The target was a lysozyme inhibitor LprI-like N-terminal domain-containing protein from Burkholderiaceae.

Target sequence: MKNITIAALLFAVSTAAFSDGPAFNCAKASSKVEKMICADSTLSSADSVNADMYKEALQTTDNQNRVKQEQRQWLKMRNACQTADCISKAYDTRYNQFQHERLVNSGAVNLDGSTGH

Starting nanobody, numbered sequentially rather than by an antibody scheme: QLQLVETGGGLVKPGGSLRLSCVVSGFTISITWMAWVRQAPGKELEWVSSIYGKRGITYYEDSVKGRFTISTDNAKNTLYLQMSSLKPEDTAVYYCARGAYFSVSLDYWGQGTQVTVSS

All structures and binding changes described here came from computational predictions for each variant, not from measurement.

## Design 1: S103T

With S103T in place, the target was predicted to be engaged about as well as by the starting nanobody, which remained the running best. Ser103, in CDR3, had hydrogen-bonded through its backbone to the target's Asp92. Threonine only grazed that residue, and the binder's Ala100 lost contact with target Tyr95, at no evident cost.

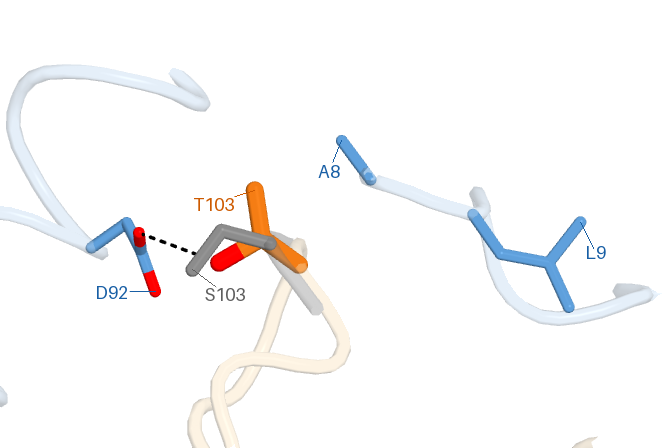
S103T with target Ala8, Leu9 and Asp92; the old side chain is gray, the new one orange and the target's residues blue. The close-ups each come from a single predicted structure, whose polar contacts are dashed; the text goes by what most predictions agree on, which may be fewer bonds.

## Design 2: V104R

The CDR3 substitution V104R strengthened predicted binding and was carried forward. Neither valine nor arginine made a lasting contact with the target. Elsewhere, the binder's Tyr52 settled against target Asp52, while its Tyr101 left target Ala46. These small shifts did not clearly explain the gain.

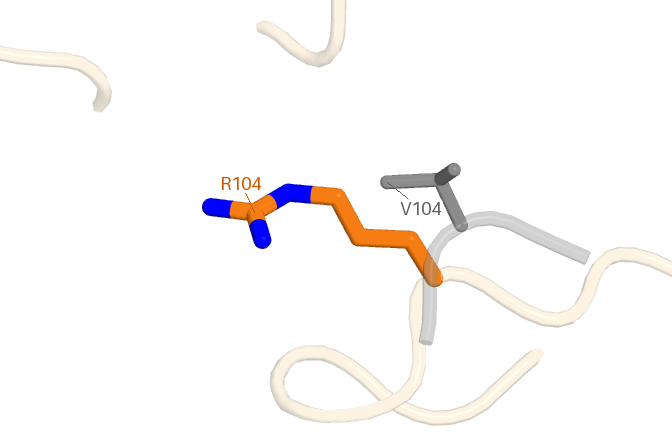
V104R, with no target residue near enough to be drawn.

## Design 3: Y52H

For the Y52H variant, binding was expected to be far weaker than the running best's. Tyr52, in CDR2, had rested against the target's Val49 and Asp52 and hydrogen-bonded to the latter. With histidine, the nanobody could not be placed reliably. The smaller, more polar ring probably could not reproduce tyrosine's combination of reach and packing.

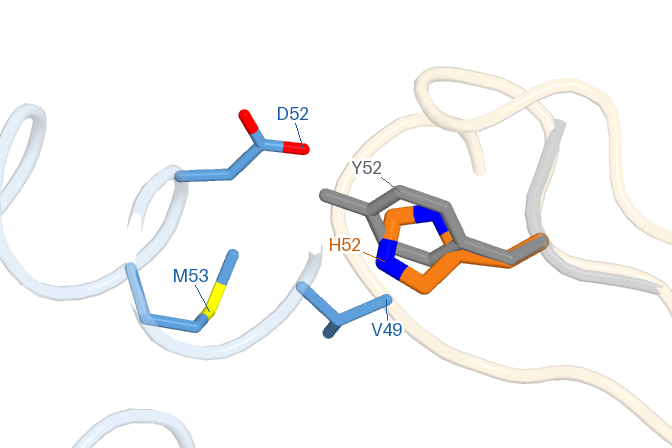
Y52H laid onto the earlier pose, with target Val49, Asp52 and Met53.

## Design 4: R55S

Edited by R55S, the binder was predicted to hold the target far less strongly. Arg55, in CDR2, had formed salt bridges with the target's Asp20 and Asp52 and lain against its Ser48. The variant gave no trustworthy complex. Short and neutral, serine presumably left these acidic groups without an important partner.

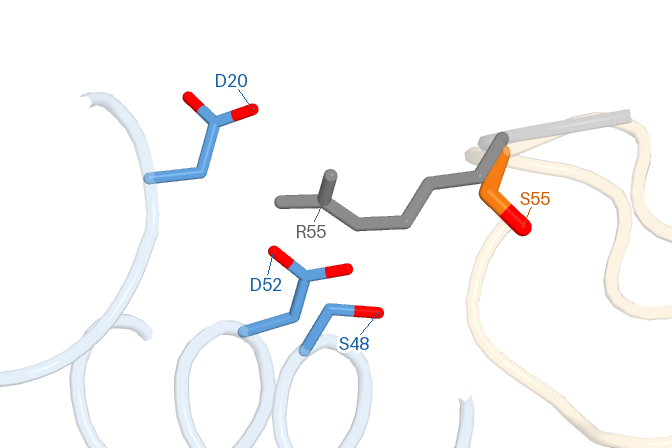
R55S laid onto the earlier pose, with target Asp20, Ser48 and Asp52.

## Design 5: Y52L

With Y52L in CDR2, modelled engagement was far worse than for the running best, and no dependable binding mode emerged. Leucine could in principle cover the target's Val49, but it had no way to replace tyrosine's hydrogen bond to target Asp52. Hydrophobic bulk alone appeared insufficient here.

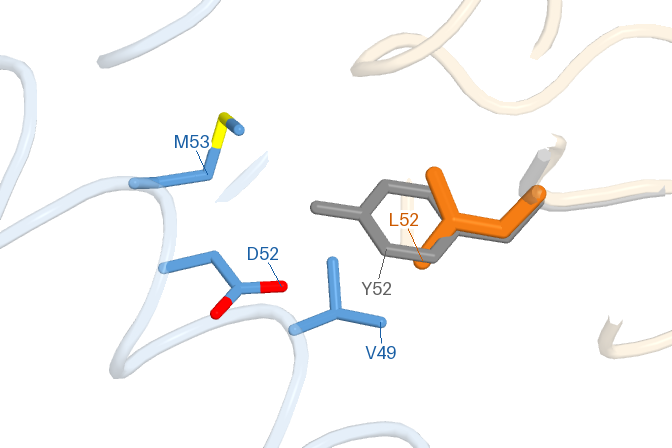
Y52L laid onto the earlier pose, with target Val49, Asp52 and Met53.

## Design 6: I31D

In CDR1, I31D greatly weakened predicted binding. Ile31 had nestled against the target's Met53, Glu56 and Arg102, with a backbone hydrogen bond to its Gln99. The variant's placement was uncertain. Aspartate removed a nonpolar surface and would have put a negative charge near target Glu56, either of which could have contributed.

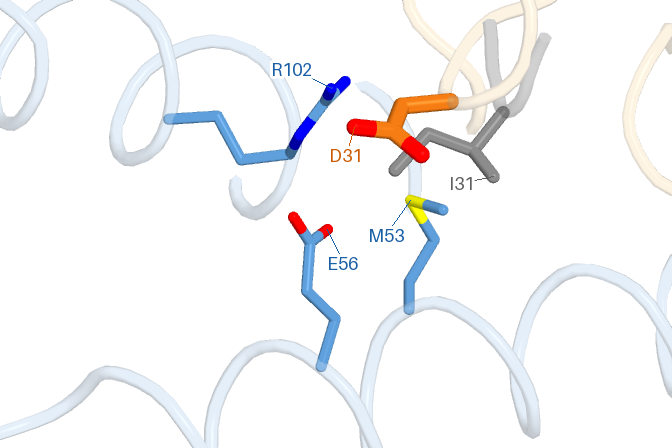
I31D laid onto the earlier pose, with target Met53, Glu56 and Arg102.

## Design 7: A100R

For the A100R variant, expected binding was on par with the running best's, and the substitution was not kept. Like alanine, arginine at this CDR3 position leaned on the target's Tyr95, and it added a salt bridge to target Asp92 and a hydrogen bond to target Asn96. However, the nanobody shifted: its Arg55 lost target Asp20, and its Phe102 lost target Ala46. The gains and losses may have cancelled.

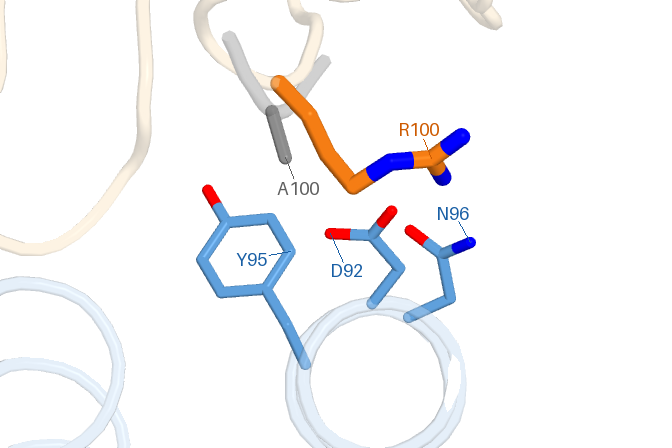
A100R with target Asp92, Tyr95 and Asn96.

## Design 8: S103P

Edited by S103P, the binder was predicted to bind about as strongly, so the running best stood. Proline gave up this CDR3 position's hydrogen bond to the target's Asp92 and found no stable contact of its own. The neighbouring Phe102 also stopped packing against target Ala46 and Asp92. As with threonine, the bond from position 103 seemed dispensable.

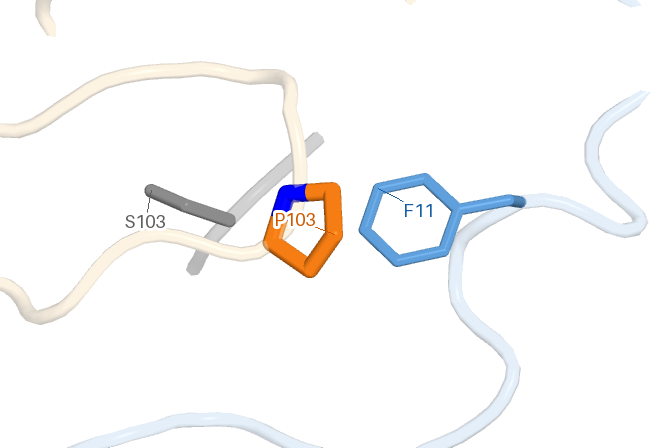
S103P with target Phe11, the old binder laid onto the new pose.

## Design 9: Y101Q

With Y101Q in place, the target was predicted to be engaged better, and this design became the running best. Tyr101, in CDR3, had held no persistent contact in the V104R background. Glutamine hydrogen-bonded to the target's Ser45 and the backbone of its Thr42, and lay against its Ala46. The backbones of binder Gln101 and Phe102 also bonded to target Asp92, although binder Arg55 lost target Asp20. A slimmer, flexible polar side chain apparently helped seat the loop.

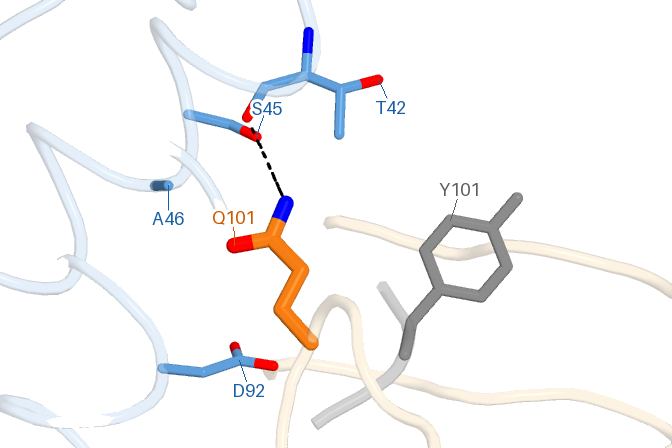
Y101Q with target Thr42, Ser45, Ala46 and Asp92.

## Design 10: Q101T

At the same CDR3 position, Q101T weakened computed binding. Threonine kept none of glutamine's contacts. The binder's Phe102 and Ser103 also lost their backbone bonds to target Asp92, and its Ala100 came away from target Tyr95. Since tyrosine had also done less well than glutamine, the site seemed to need a polar group at a particular reach.

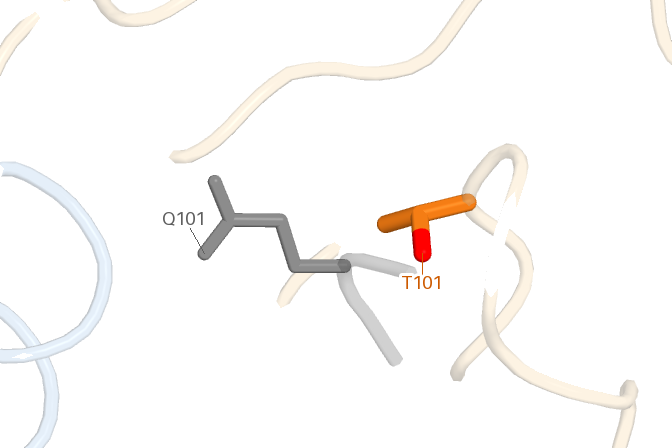
Q101T, the old binder laid onto the new pose, with no target residue near enough to be drawn.

## Design 11: I57T

For the I57T variant, binding was expected to be far weaker than the running best's. Ile57, in CDR2, had only brushed the target's Ser45, Ser48 and Val49, and threonine retained just the light touch on Ser45. Contacts also vanished between binder Ile31 and target Met53, binder Gln101 and target Ser45, and binder Tyr108 and target Val109. Isoleucine may have supported the wider fit, as its own contacts hardly explained so large a drop.

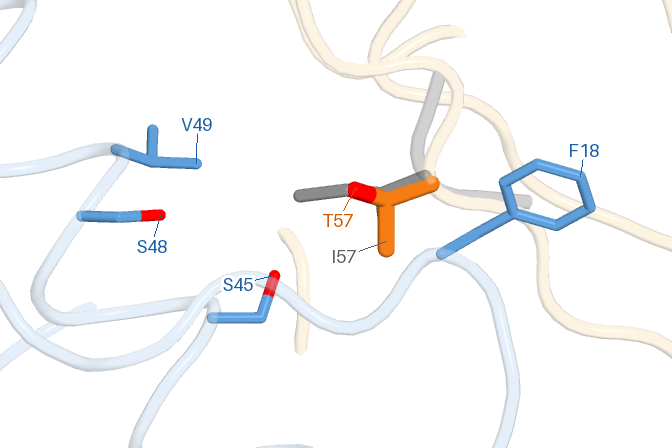
I57T with target Phe18, Ser45, Ser48 and Val49.

## Design 12: G26E

The CDR1 substitution G26E left predicted binding essentially as it was and was not kept. Glycine and glutamate alike only skimmed the target's Leu103, Ser106 and Ala108. This peripheral position seemed to have room for a charged side chain but little to offer it.

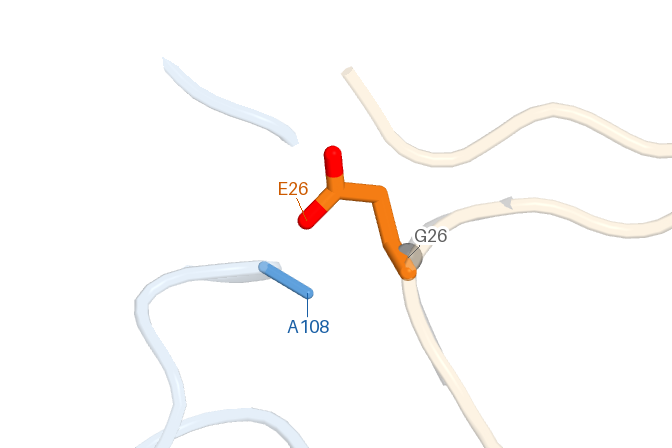
G26E with target Ala108.

## Design 13: Y52F

Edited by Y52F, the binder was predicted to bind far less strongly. Phenylalanine kept the CDR2 ring that had covered the target's Val49 but lacked the hydroxyl for bonding to its Asp52, and no reliable complex resulted. Together with histidine and leucine, this suggested that a precisely placed hydroxyl was central to tyrosine's role.

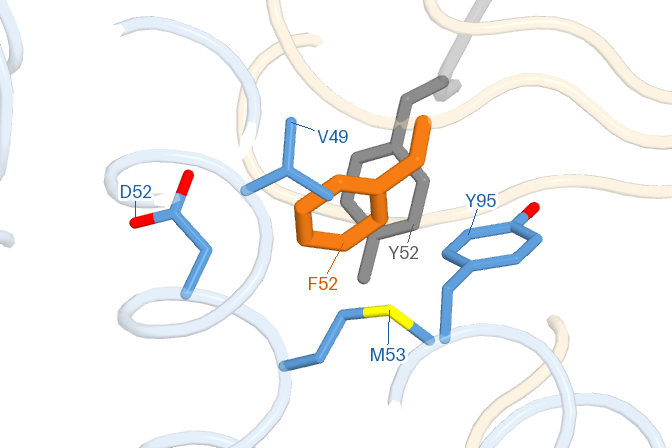
Y52F with target Val49, Asp52, Met53 and Tyr95.

## Design 14: I57D

With I57D in CDR2, computed engagement was far worse than for the running best. Isoleucine had sat lightly against the target's Ser45, Ser48 and Val49, whereas the variant had no well-defined position on the target. Repulsion from nearby target aspartates was plausible, but neutral threonine had also fared badly, so lost hydrophobic bulk was the likelier common cause.

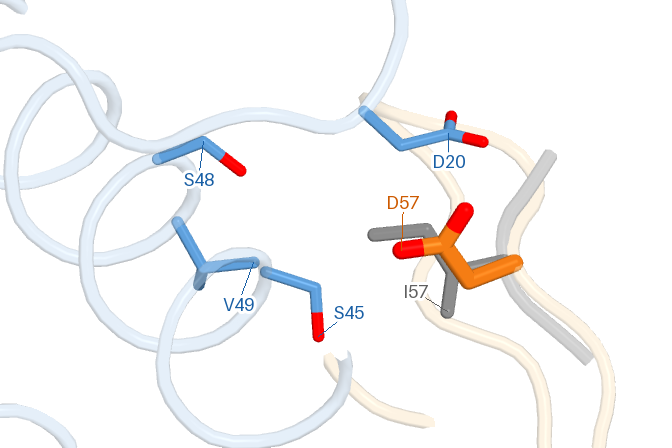
I57D laid onto the earlier pose, with target Asp20, Ser45, Ser48 and Val49.

## Design 15: F102M

In CDR3, F102M weakened modelled binding. Phe102 had lodged among the target's Thr42, Leu43, Ala46, Ser88 and Asp92. Methionine kept all of these partners except Asp92, which lost its bonds to the backbone of binder residues 101 to 103. Binder Gln101 also let go of target Ser45. The flexible chain seemed to occupy the site without bracing the loop as the ring had.

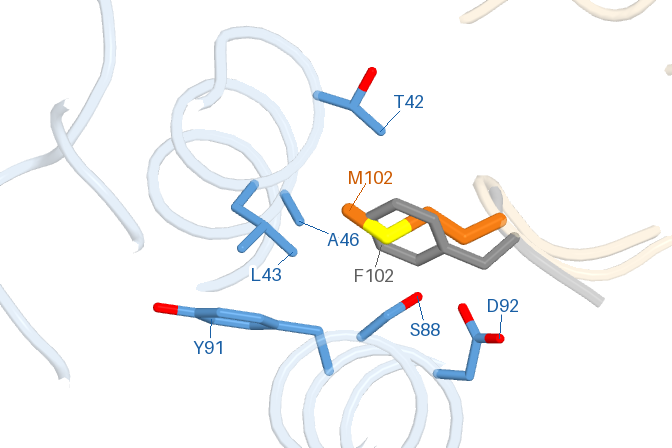
F102M with target Thr42, Leu43, Ala46, Ser88, Tyr91 and Asp92.

## Design 16: F102H

For the F102H variant, expected binding fell far below the running best's. No credible arrangement was found to replace this CDR3 phenylalanine's fit around the target's Leu43 and Ala46. Polar, aromatic histidine cost more than nonpolar methionine, suggesting that the site depended more on hydrophobicity than on a ring as such.

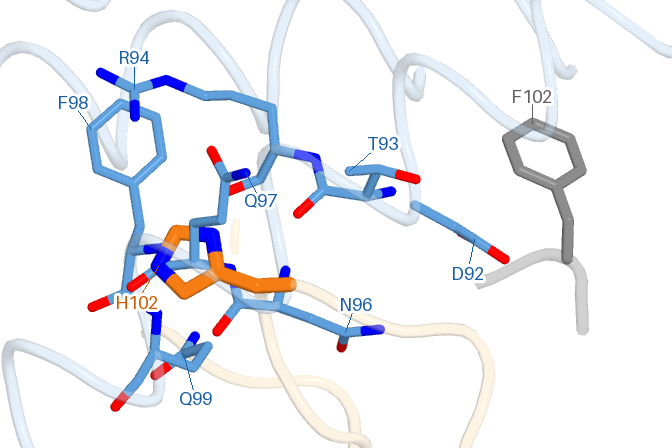
F102H laid onto the earlier pose, with target Asp92, Thr93, Arg94, Asn96, Gln97, Phe98 and Gln99.

## Design 17: K54S

Edited by K54S, the binder was predicted to hold the target far more weakly. Lys54, in CDR2, had lain against the target's Asp52 in a salt bridge, and with serine the complex was left unresolved. The result echoed R55S and implied that neither positive residue could cover for the other.

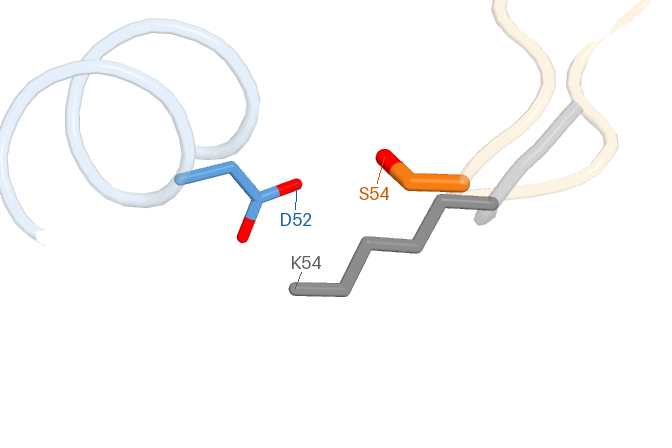
K54S laid onto the earlier pose, with target Asp52.

## Design 18: T32L

With T32L in place, predicted engagement was far worse than for the running best. Thr32, in CDR1, had hydrogen-bonded to the target's Arg102, whereas leucine pressed against its Gln99. The binder's Leu2 and Phe27 came off target Leu103, and its Ile31 off target Met53. Besides forfeiting the bond, the larger side chain probably unsettled its neighbours.

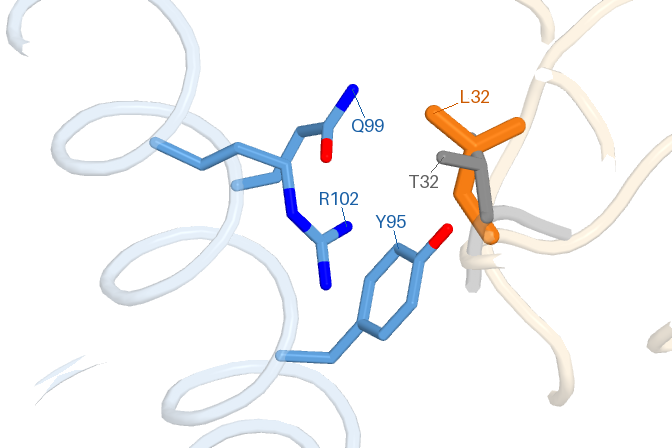
T32L with target Tyr95, Gln99 and Arg102.

## Design 19: R98I

At the base of CDR3, R98I strengthened predicted binding and was kept. Arg98 had rested on the target's Leu103, which isoleucine scarcely reached. The binder's Phe27 gained packing against target Gln99 and Arg102, and its Leu2 traded contact with target Leu103 for a backbone-to-backbone hydrogen bond with target Ala108. The benefit was probably indirect, with the smaller residue letting CDR1 and the N-terminus settle onto the target.

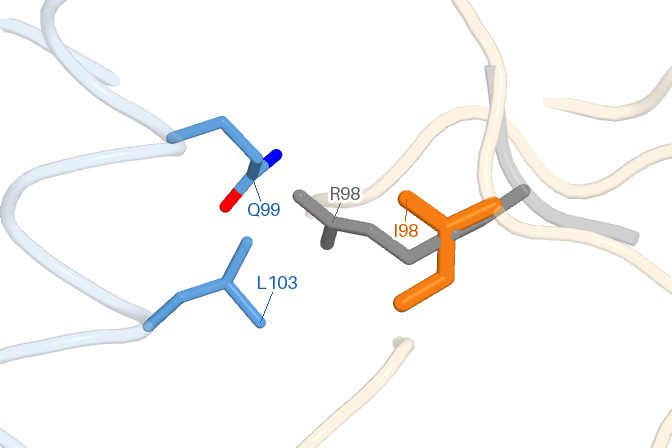
R98I with target Gln99 and Leu103.

## The resulting nanobody and the target's preferences

The best design of the series carried V104R, Y101Q and R98I, and was predicted to bind far better than the start.

Its sequence: QLQLVETGGGLVKPGGSLRLSCVVSGFTISITWMAWVRQAPGKELEWVSSIYGKRGITYYEDSVKGRFTISTDNAKNTLYLQMSSLKPEDTAVYYCAIGAQFSRSLDYWGQGTQVTVSS

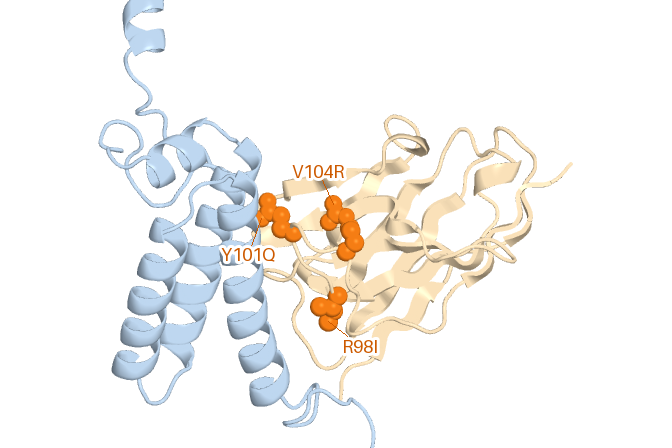
The whole final complex, with the target pale blue, the binder pale orange and the side chains that differ from the start as orange spheres.

The predictions favored a CDR2 organized around the target's Asp52, with tyrosine's hydroxyl at binder position 52 and long, positive side chains at 54 and 55. They also favored hydrophobic isoleucine at 57, despite its modest contacts. In CDR1, they favored nonpolar isoleucine at 31 and small, hydrogen-bonding threonine at 32, both facing target Arg102.

In CDR3, the preference was for glutamine at 101, reaching target Thr42 and Ser45, and phenylalanine at 102, with the loop's backbone presented to target Asp92. Isoleucine at 98 and arginine at 104 were favored with little or no direct contact, while binder positions 26, 100 and 103 tolerated the substitutions tried without benefiting.

The binder changes to avoid, on these predictions, were replacing Tyr52 even with phenylalanine, trading the charge at 54 or 55 for serine, placing aspartate at 31, making 57 or 102 polar, giving up the ring at 102, adding nonpolar bulk at 32, and shortening the side chain at 101.